# Mutational analysis of an antibody Fv against bacterial acyl carrier protein

The target is bacterial acyl carrier protein: MADTLERVKALFIEKLEIKAEALTPEATLESLGLDSLDKIEFVFTLEDEFKISFPERKIELNTVQDVINIIDKLIAEKQAKA

The starting Fv, numbered sequentially along each chain: VH: QVQLVQSGAEVKKPGSSVKVSCKASGGTSSISLISWVRQAPGQGLEWMGWIFPNRGATNYAQKFQGRVIITADESSNTAYMELNSLKSEDTAVYYCAKSHRGSRDLSSESPTRRKEIWGQGTMVTVSS VL: DIVLTQTPLSLPVSLGDQASISCRSSQSFLDDNDFYVLHWYLQKPGQSPKLLIYKTSILNSGVPDRFSGSGSGTDFTLKISRVEAEDLGVYFCSQTNINLQTTFGAGTKLELK

All structures and effects on binding described here are model predictions, untested by any assay.

## Step 1: heavy-chain p.Ile31Val + p.Arg114Gly

Ile31 (CDR-H1) rests against target Glu41 and Phe44, while Arg114 (CDR-H3) lies against Leu37 and forms salt bridges with Asp38 and Glu41. Predicted engagement of the target wanes, so the starting design remains the incumbent. Val31 keeps only Glu41, Gly114 makes no lasting contact, and the binder moves. Removing a positive charge from this acidic helix probably contributes.

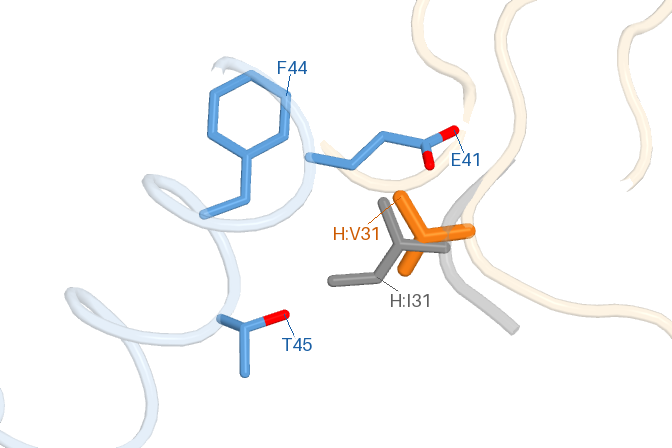
Heavy-chain p.Ile31Val near target Glu41, Phe44 and Thr45, with the old side chain gray, the new one orange and target residues blue. In every panel, a dashed line is a polar contact in that particular model; some don't hold up in repeat predictions, and the text doesn't count them.

## Step 2: heavy-chain p.Leu106Ser + p.Ser107Gly

Neither CDR-H3 residue holds a stable contact with the target. When the pair is modeled, the complex is stabilized, and the variant becomes the incumbent. The replacements also stay clear of the target, so contacts do not explain the gain.

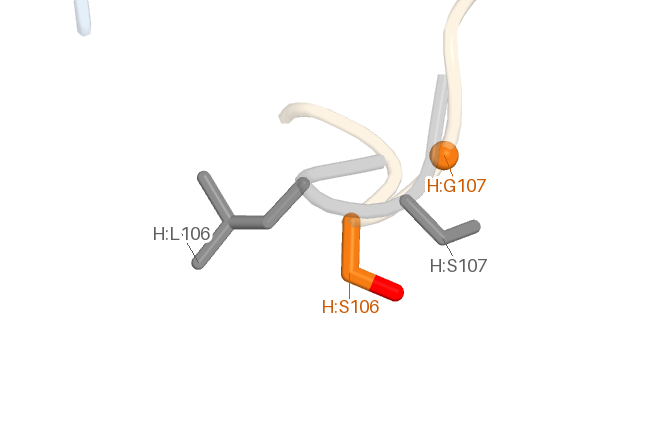
Heavy-chain p.Leu106Ser + p.Ser107Gly, with no target residue near enough to draw.

## Step 3: heavy-chain p.Asn54Tyr

Asn54 (CDR-H2) only grazes target Phe44. The variant's predicted grip loosens, and it is set aside. Tyr54 reaches target Asp48, but the binder repositions, separating heavy-chain Phe52 from target Leu37 and heavy-chain Arg55 from target Glu47. The ring may be too bulky here.

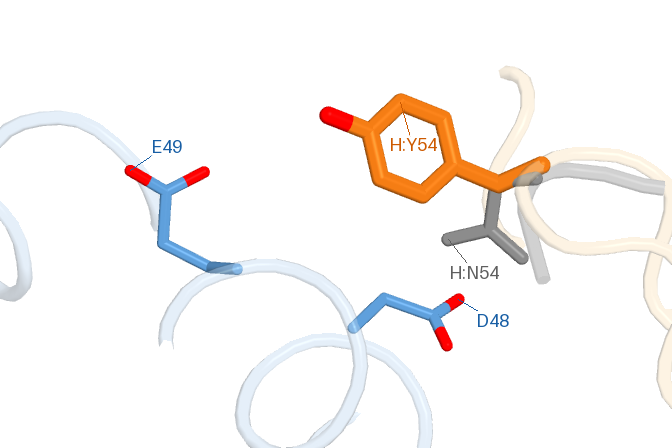
Heavy-chain p.Asn54Tyr near target Asp48 and Glu49, with the old binder overlaid on the new pose.

## Step 4: heavy-chain p.Pro111Ser + light-chain p.Gln101Ser

Pro111 (CDR-H3) brushes target Gly33, and Gln101 (CDR-L3) has no regular partner. Introduced together, the mutations are a predicted setback for binding and are dropped. Neither serine engages the target, and heavy-chain Arg113 gains a salt bridge to target Glu17, leaving the decline unexplained.

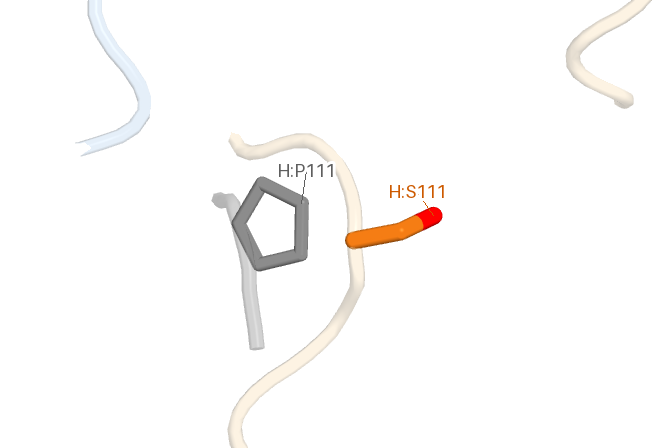
Heavy-chain p.Pro111Ser, with the old binder overlaid and no target residue within drawing range.

## Step 5: light-chain p.Asp34Asn + p.Phe35Asn

In CDR-L1, Asp34 makes no lasting contact and Phe35 skims target Ser36. Computed binding shows parity with the incumbent, which stays. Neither asparagine holds the target, although light-chain Asp32 and Asn33 gain hydrogen bonds to target Ser36 and the Leu34 backbone, respectively. The mutated positions appear peripheral.

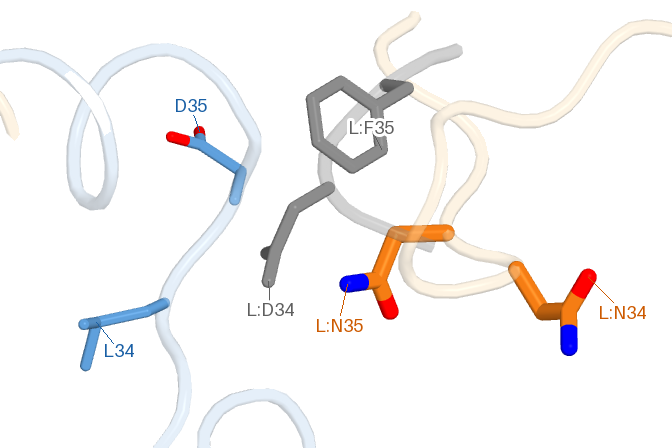
Light-chain p.Asp34Asn + p.Phe35Asn near target Leu34 and Asp35, with the old binder overlaid.

## Step 6: heavy-chain p.Ser32Asp + p.Phe52Val

Ser32 (CDR-H1) lightly touches target Glu41, and Phe52 (CDR-H2) covers target Leu37, Ile40 and Phe44. Predicted engagement wanes sharply, and the pair is rejected. The binder moves, and Val52 reaches only Phe44. Valine is probably too small to span this hydrophobic patch, and Asp32 may also be repelled by Glu41.

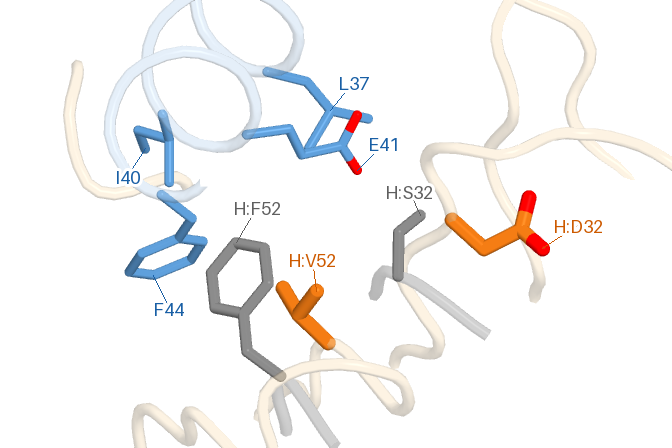
Heavy-chain p.Ser32Asp + p.Phe52Val beside target Leu37, Ile40, Glu41 and Phe44.

## Step 7: heavy-chain p.Arg55Val + p.Gly102Asp

Arg55 (CDR-H2) lies against target Phe44, hydrogen-bonds to its backbone and forms salt bridges with Glu47 and Asp48; Gly102 (CDR-H3) grazes target Glu17. The modeled complex is strongly destabilized, so the incumbent stands. Val55 merely rests against Asp48, Asp102 finds no partner, and the displaced binder loses hydrophobic contacts with target Leu37 and Ile40. Both mutations make the binder more negative, which likely suits this acidic face poorly.

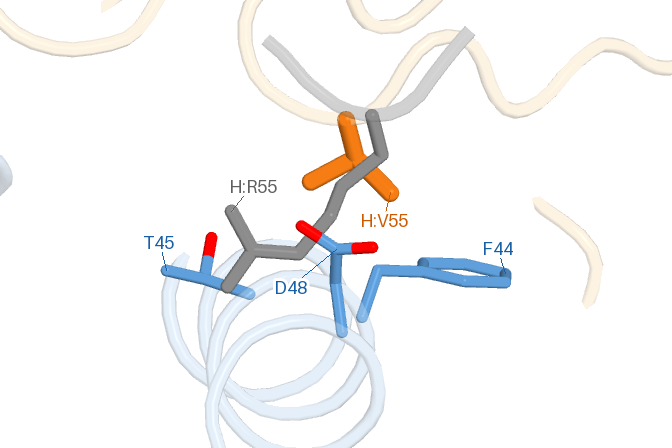
Heavy-chain p.Arg55Val near target Phe44, Thr45 and Asp48, with the old binder overlaid.

## Step 8: heavy-chain p.Leu33Gly

Leu33 (CDR-H1) sits against target Leu37. The predicted grip loosens greatly, and the mutation is discarded. Gly33 loses that contact, and heavy-chain Phe52 leaves target Leu37 and Ile40 as the binder resettles. New contacts elsewhere do not compensate. This single mutation suggests that the leucine supports the whole hydrophobic cluster.

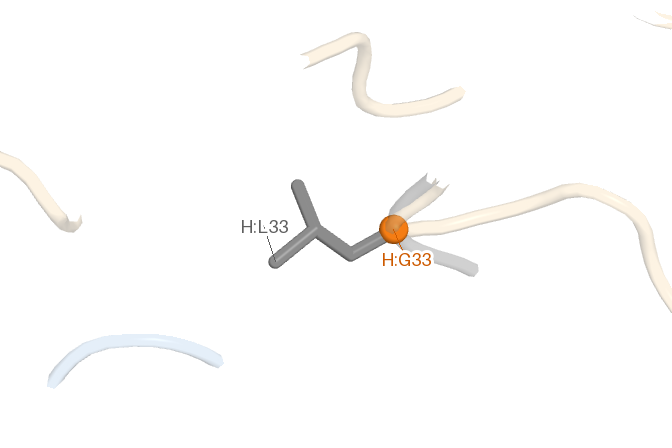
Heavy-chain p.Leu33Gly, with the old binder overlaid and no target residue close enough to show.

## Step 9: light-chain p.Ile98Glu

Ile98 (CDR-L3) makes only glancing contact with target Ile40. Introduced into this binder, the mutation is a predicted improvement and joins the incumbent. Glu98 forms a salt bridge with target Lys58, plausibly turning an underused position into a complementary charge. CDR-H3 also adjusts: heavy-chain Arg104 trades its hydrogen bonds to target Glu17 for a salt bridge, and Ser110 hydrogen-bonds to the same glutamate.

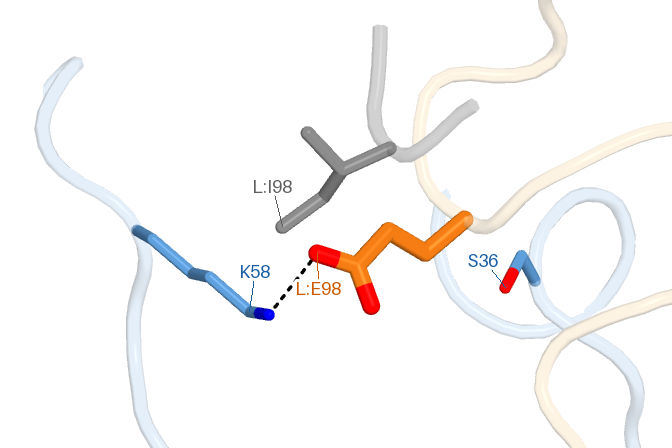
Light-chain p.Ile98Glu near target Ser36 and Lys58.

## Step 10: heavy-chain p.Arg104Tyr + light-chain p.Glu98Gln

Arg104 and Glu98 form salt bridges with target Glu17 and Lys58, respectively. Computed binding shows a large loss relative to the incumbent, which is retained. Both neutral replacements only brush the former partners. The missing ion pairs are the likely cause, though their shares cannot be separated.

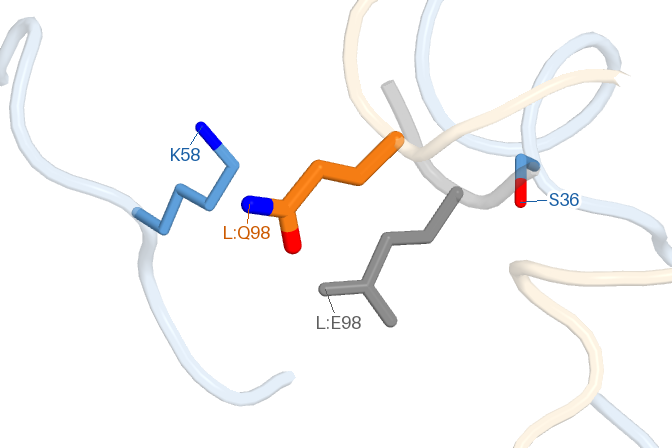
Light-chain p.Glu98Gln near target Ser36 and Lys58.

## Step 11: heavy-chain p.Phe52Asn + light-chain p.Asn97Tyr

Phe52 spans target Leu37, Ile40 and Phe44, whereas Asn97 (CDR-L3) skims target Ser36. Predicted engagement falls steeply, and neither mutation is kept. Asn52 retains only Phe44, Tyr97 has no stable partner, and the binder slides, parting heavy-chain Leu33 from target Leu37. As with valine, a smaller residue at position 52 seems unable to cover the patch.

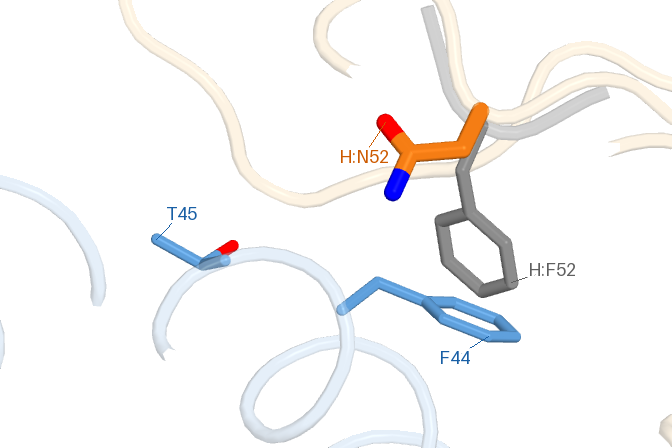
Heavy-chain p.Phe52Asn near target Phe44 and Thr45, with the old binder overlaid.

## Step 12: heavy-chain p.Ser103Pro

Ser103 (CDR-H3) has no persistent target contact. When the mutation is modeled, the complex is markedly destabilized, and the incumbent is unchanged. Pro103 grazes target Glu17, the binder moves, and neighboring Arg104 loses its salt bridge to that residue. Proline restricts the backbone and may force an unsuitable loop shape.

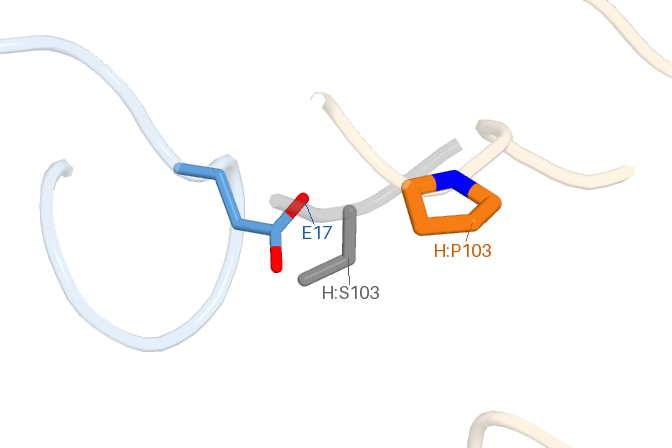
Heavy-chain p.Ser103Pro near target Glu17, with the old binder overlaid.

## Step 13: heavy-chain p.Pro111Ser + light-chain p.Thr96Arg

Pro111 now rests against target Lys15 and Glu17, while Thr96 (CDR-L3) makes no regular contact. The predicted grip tightens, and this variant becomes the incumbent. Ser111 only brushes target Glu17 and Arg96 target Leu37, but heavy-chain Thr112 gains backbone-mediated hydrogen bonds with target Lys15 and Glu17. Serine may free the loop to settle there, and arginine may complement the target's negative charge. Since p.Pro111Ser also appears in the unfavorable step 4, any benefit from it seems to depend on context.

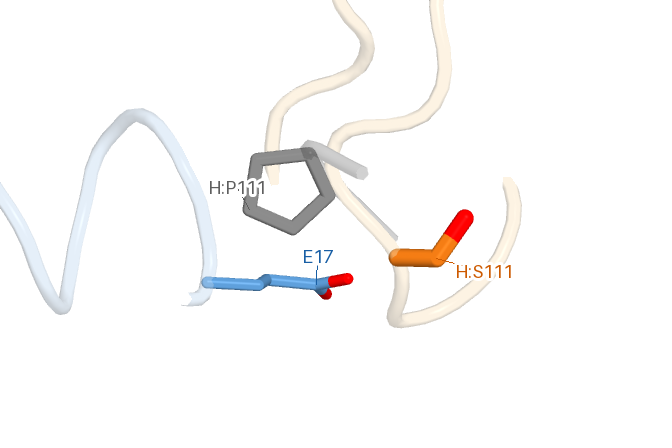
Heavy-chain p.Pro111Ser near target Glu17, with the old binder overlaid.

## Step 14: light-chain p.Asn33Ala + p.Asp34Glu

Asn33 (CDR-L1) lightly touches target Glu30, Ser36 and Lys39, and Asp34 grazes Ser36. The pair is a neutral change for predicted binding and is not adopted. Neither replacement holds the target, suggesting that those faint contacts contribute little.

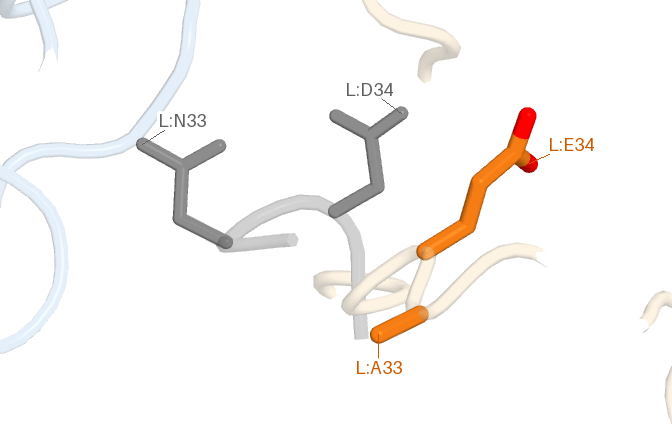
Light-chain p.Asn33Ala + p.Asp34Glu, with the old binder overlaid and no target residue near enough to draw.

## Step 15: heavy-chain p.Ser32Trp + p.Arg104Ala

Ser32 skims target Glu41, and Arg104 now only brushes target Glu14. Computed binding shows a large loss, so the incumbent stays. Trp32 adds no real contact, Ala104 has none, and heavy-chain Arg101 and Thr112 lose contacts with target Leu16 and Lys15, respectively. Tryptophan's bulk or the missing positive charge could be responsible.

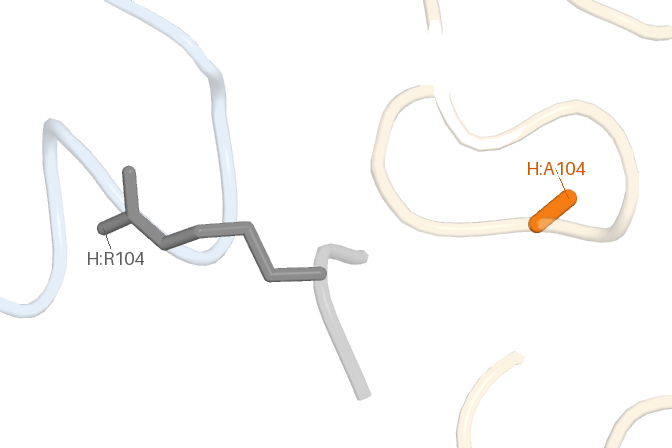
Heavy-chain p.Arg104Ala, with the old binder overlaid and no target residue within drawing range.

## Step 16: heavy-chain p.Ile31Thr + p.Arg114Ala

Ile31 lies against target Glu41 and Phe44, and Arg114 contacts target Leu37 while pairing with Asp38 and Glu41. Predicted engagement wanes greatly, and the variant is dropped. Thr31 keeps only Phe44, Ala114 disengages, and heavy-chain Thr112 loses its hydrogen bonds. The lost salt bridges probably matter, but as in step 1, position 31 changes too.

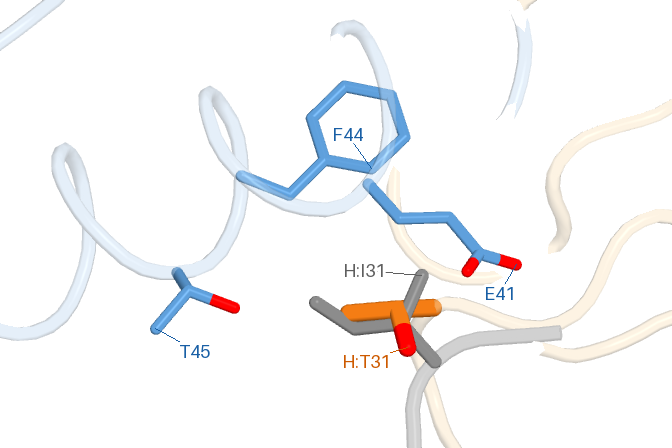
Heavy-chain p.Ile31Thr near target Glu41, Phe44 and Thr45.

## Step 17: heavy-chain p.Ser32Lys + p.Asn54Trp

Ser32 and Asn54 graze target Glu41 and Phe44, respectively. The modeled complex is severely destabilized, and both mutations are rejected. Lys32 forms no salt bridge. Trp54 settles against target Phe44 and Thr45, but the binder moves, and heavy-chain Ile31 leaves that phenylalanine. Like tyrosine, tryptophan may win local contact at the expense of the overall fit.

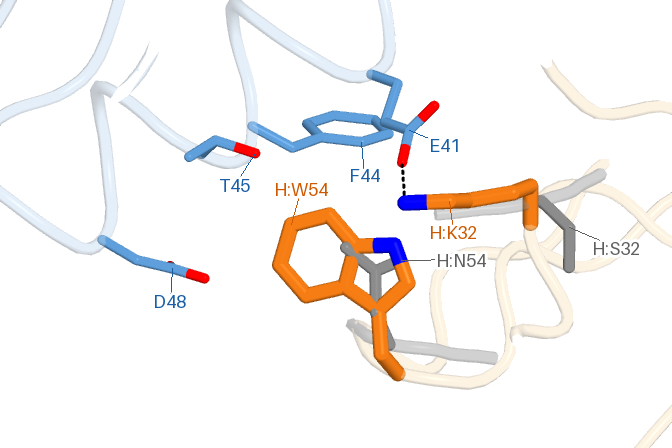
Heavy-chain p.Ser32Lys + p.Asn54Trp near target Glu41, Phe44, Thr45 and Asp48, with the old binder overlaid.

## Step 18: heavy-chain p.Ser99Ile + light-chain p.Val37Ile

Ser99 (CDR-H3) brushes target Leu37 and Glu41, and Val37 (CDR-L1) rests against target Asp35. The predicted grip loosens considerably, and the incumbent stands. Ile99 presses against target Leu37, but Ile37 only skims Asp35 and Ser36. The displaced binder loses the contacts of heavy-chain Ile31 with target Phe44 and of heavy-chain Thr112 with target Lys15. Either enlarged side chain may crowd the interface.

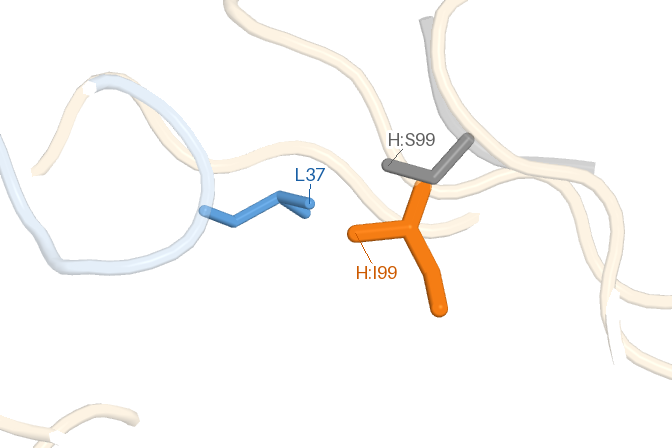
Heavy-chain p.Ser99Ile beside target Leu37.

## The resulting design

The best design is that of step 13, carrying heavy-chain p.Leu106Ser + p.Ser107Gly + p.Pro111Ser and light-chain p.Thr96Arg + p.Ile98Glu. Its interface is modeled with confidence, and its predicted binding is far better than that of the starting Fv.

Its sequence is: VH: QVQLVQSGAEVKKPGSSVKVSCKASGGTSSISLISWVRQAPGQGLEWMGWIFPNRGATNYAQKFQGRVIITADESSNTAYMELNSLKSEDTAVYYCAKSHRGSRDSGSESSTRRKEIWGQGTMVTVSS VL: DIVLTQTPLSLPVSLGDQASISCRSSQSFLDDNDFYVLHWYLQKPGQSPKLLIYKTSILNSGVPDRFSGSGSGTDFTLKISRVEAEDLGVYFCSQRNENLQTTFGAGTKLELK

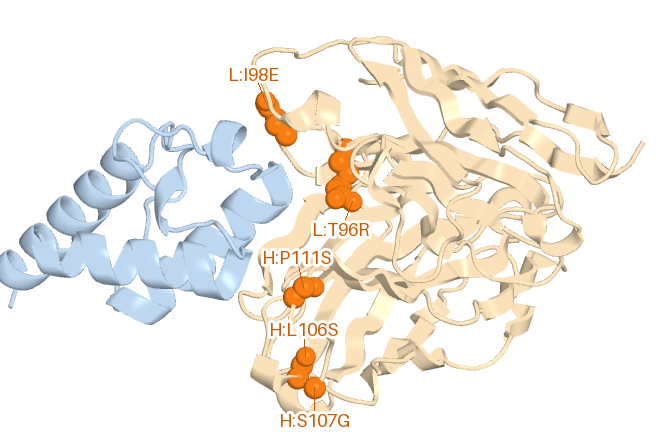
The whole final complex, with the target pale blue, the binder pale orange and side chains differing from the start as orange spheres.

## What the target asks of a binder

The predictions favor hydrophobic cover for target Leu37, Ile40 and Phe44, supplied by an aromatic ring at heavy-chain 52 and aliphatic side chains at heavy-chain 31 and 33 and light-chain 100. Around this patch they favor long, positive side chains: heavy-chain Arg55 for target Glu47 and Asp48, heavy-chain Arg114 for target Asp38 and Glu41, and heavy-chain Arg101 and light-chain Lys55 for target Asp38. At the edges, they favor an acid at light-chain 98, within reach of target Lys58, and a CDR-H3 shape that lets Thr112 hydrogen-bond with target Lys15 and Glu17.

They disfavor shrinking heavy-chain Leu33 or Phe52, removing the arginines at heavy-chain 55, 104 or 114, placing proline at heavy-chain 103, and adding bulk at heavy-chain 32, 54 or 99. Only the warnings about positions 33, 54 and 103 rest on single mutations; the others are inferred from pairs.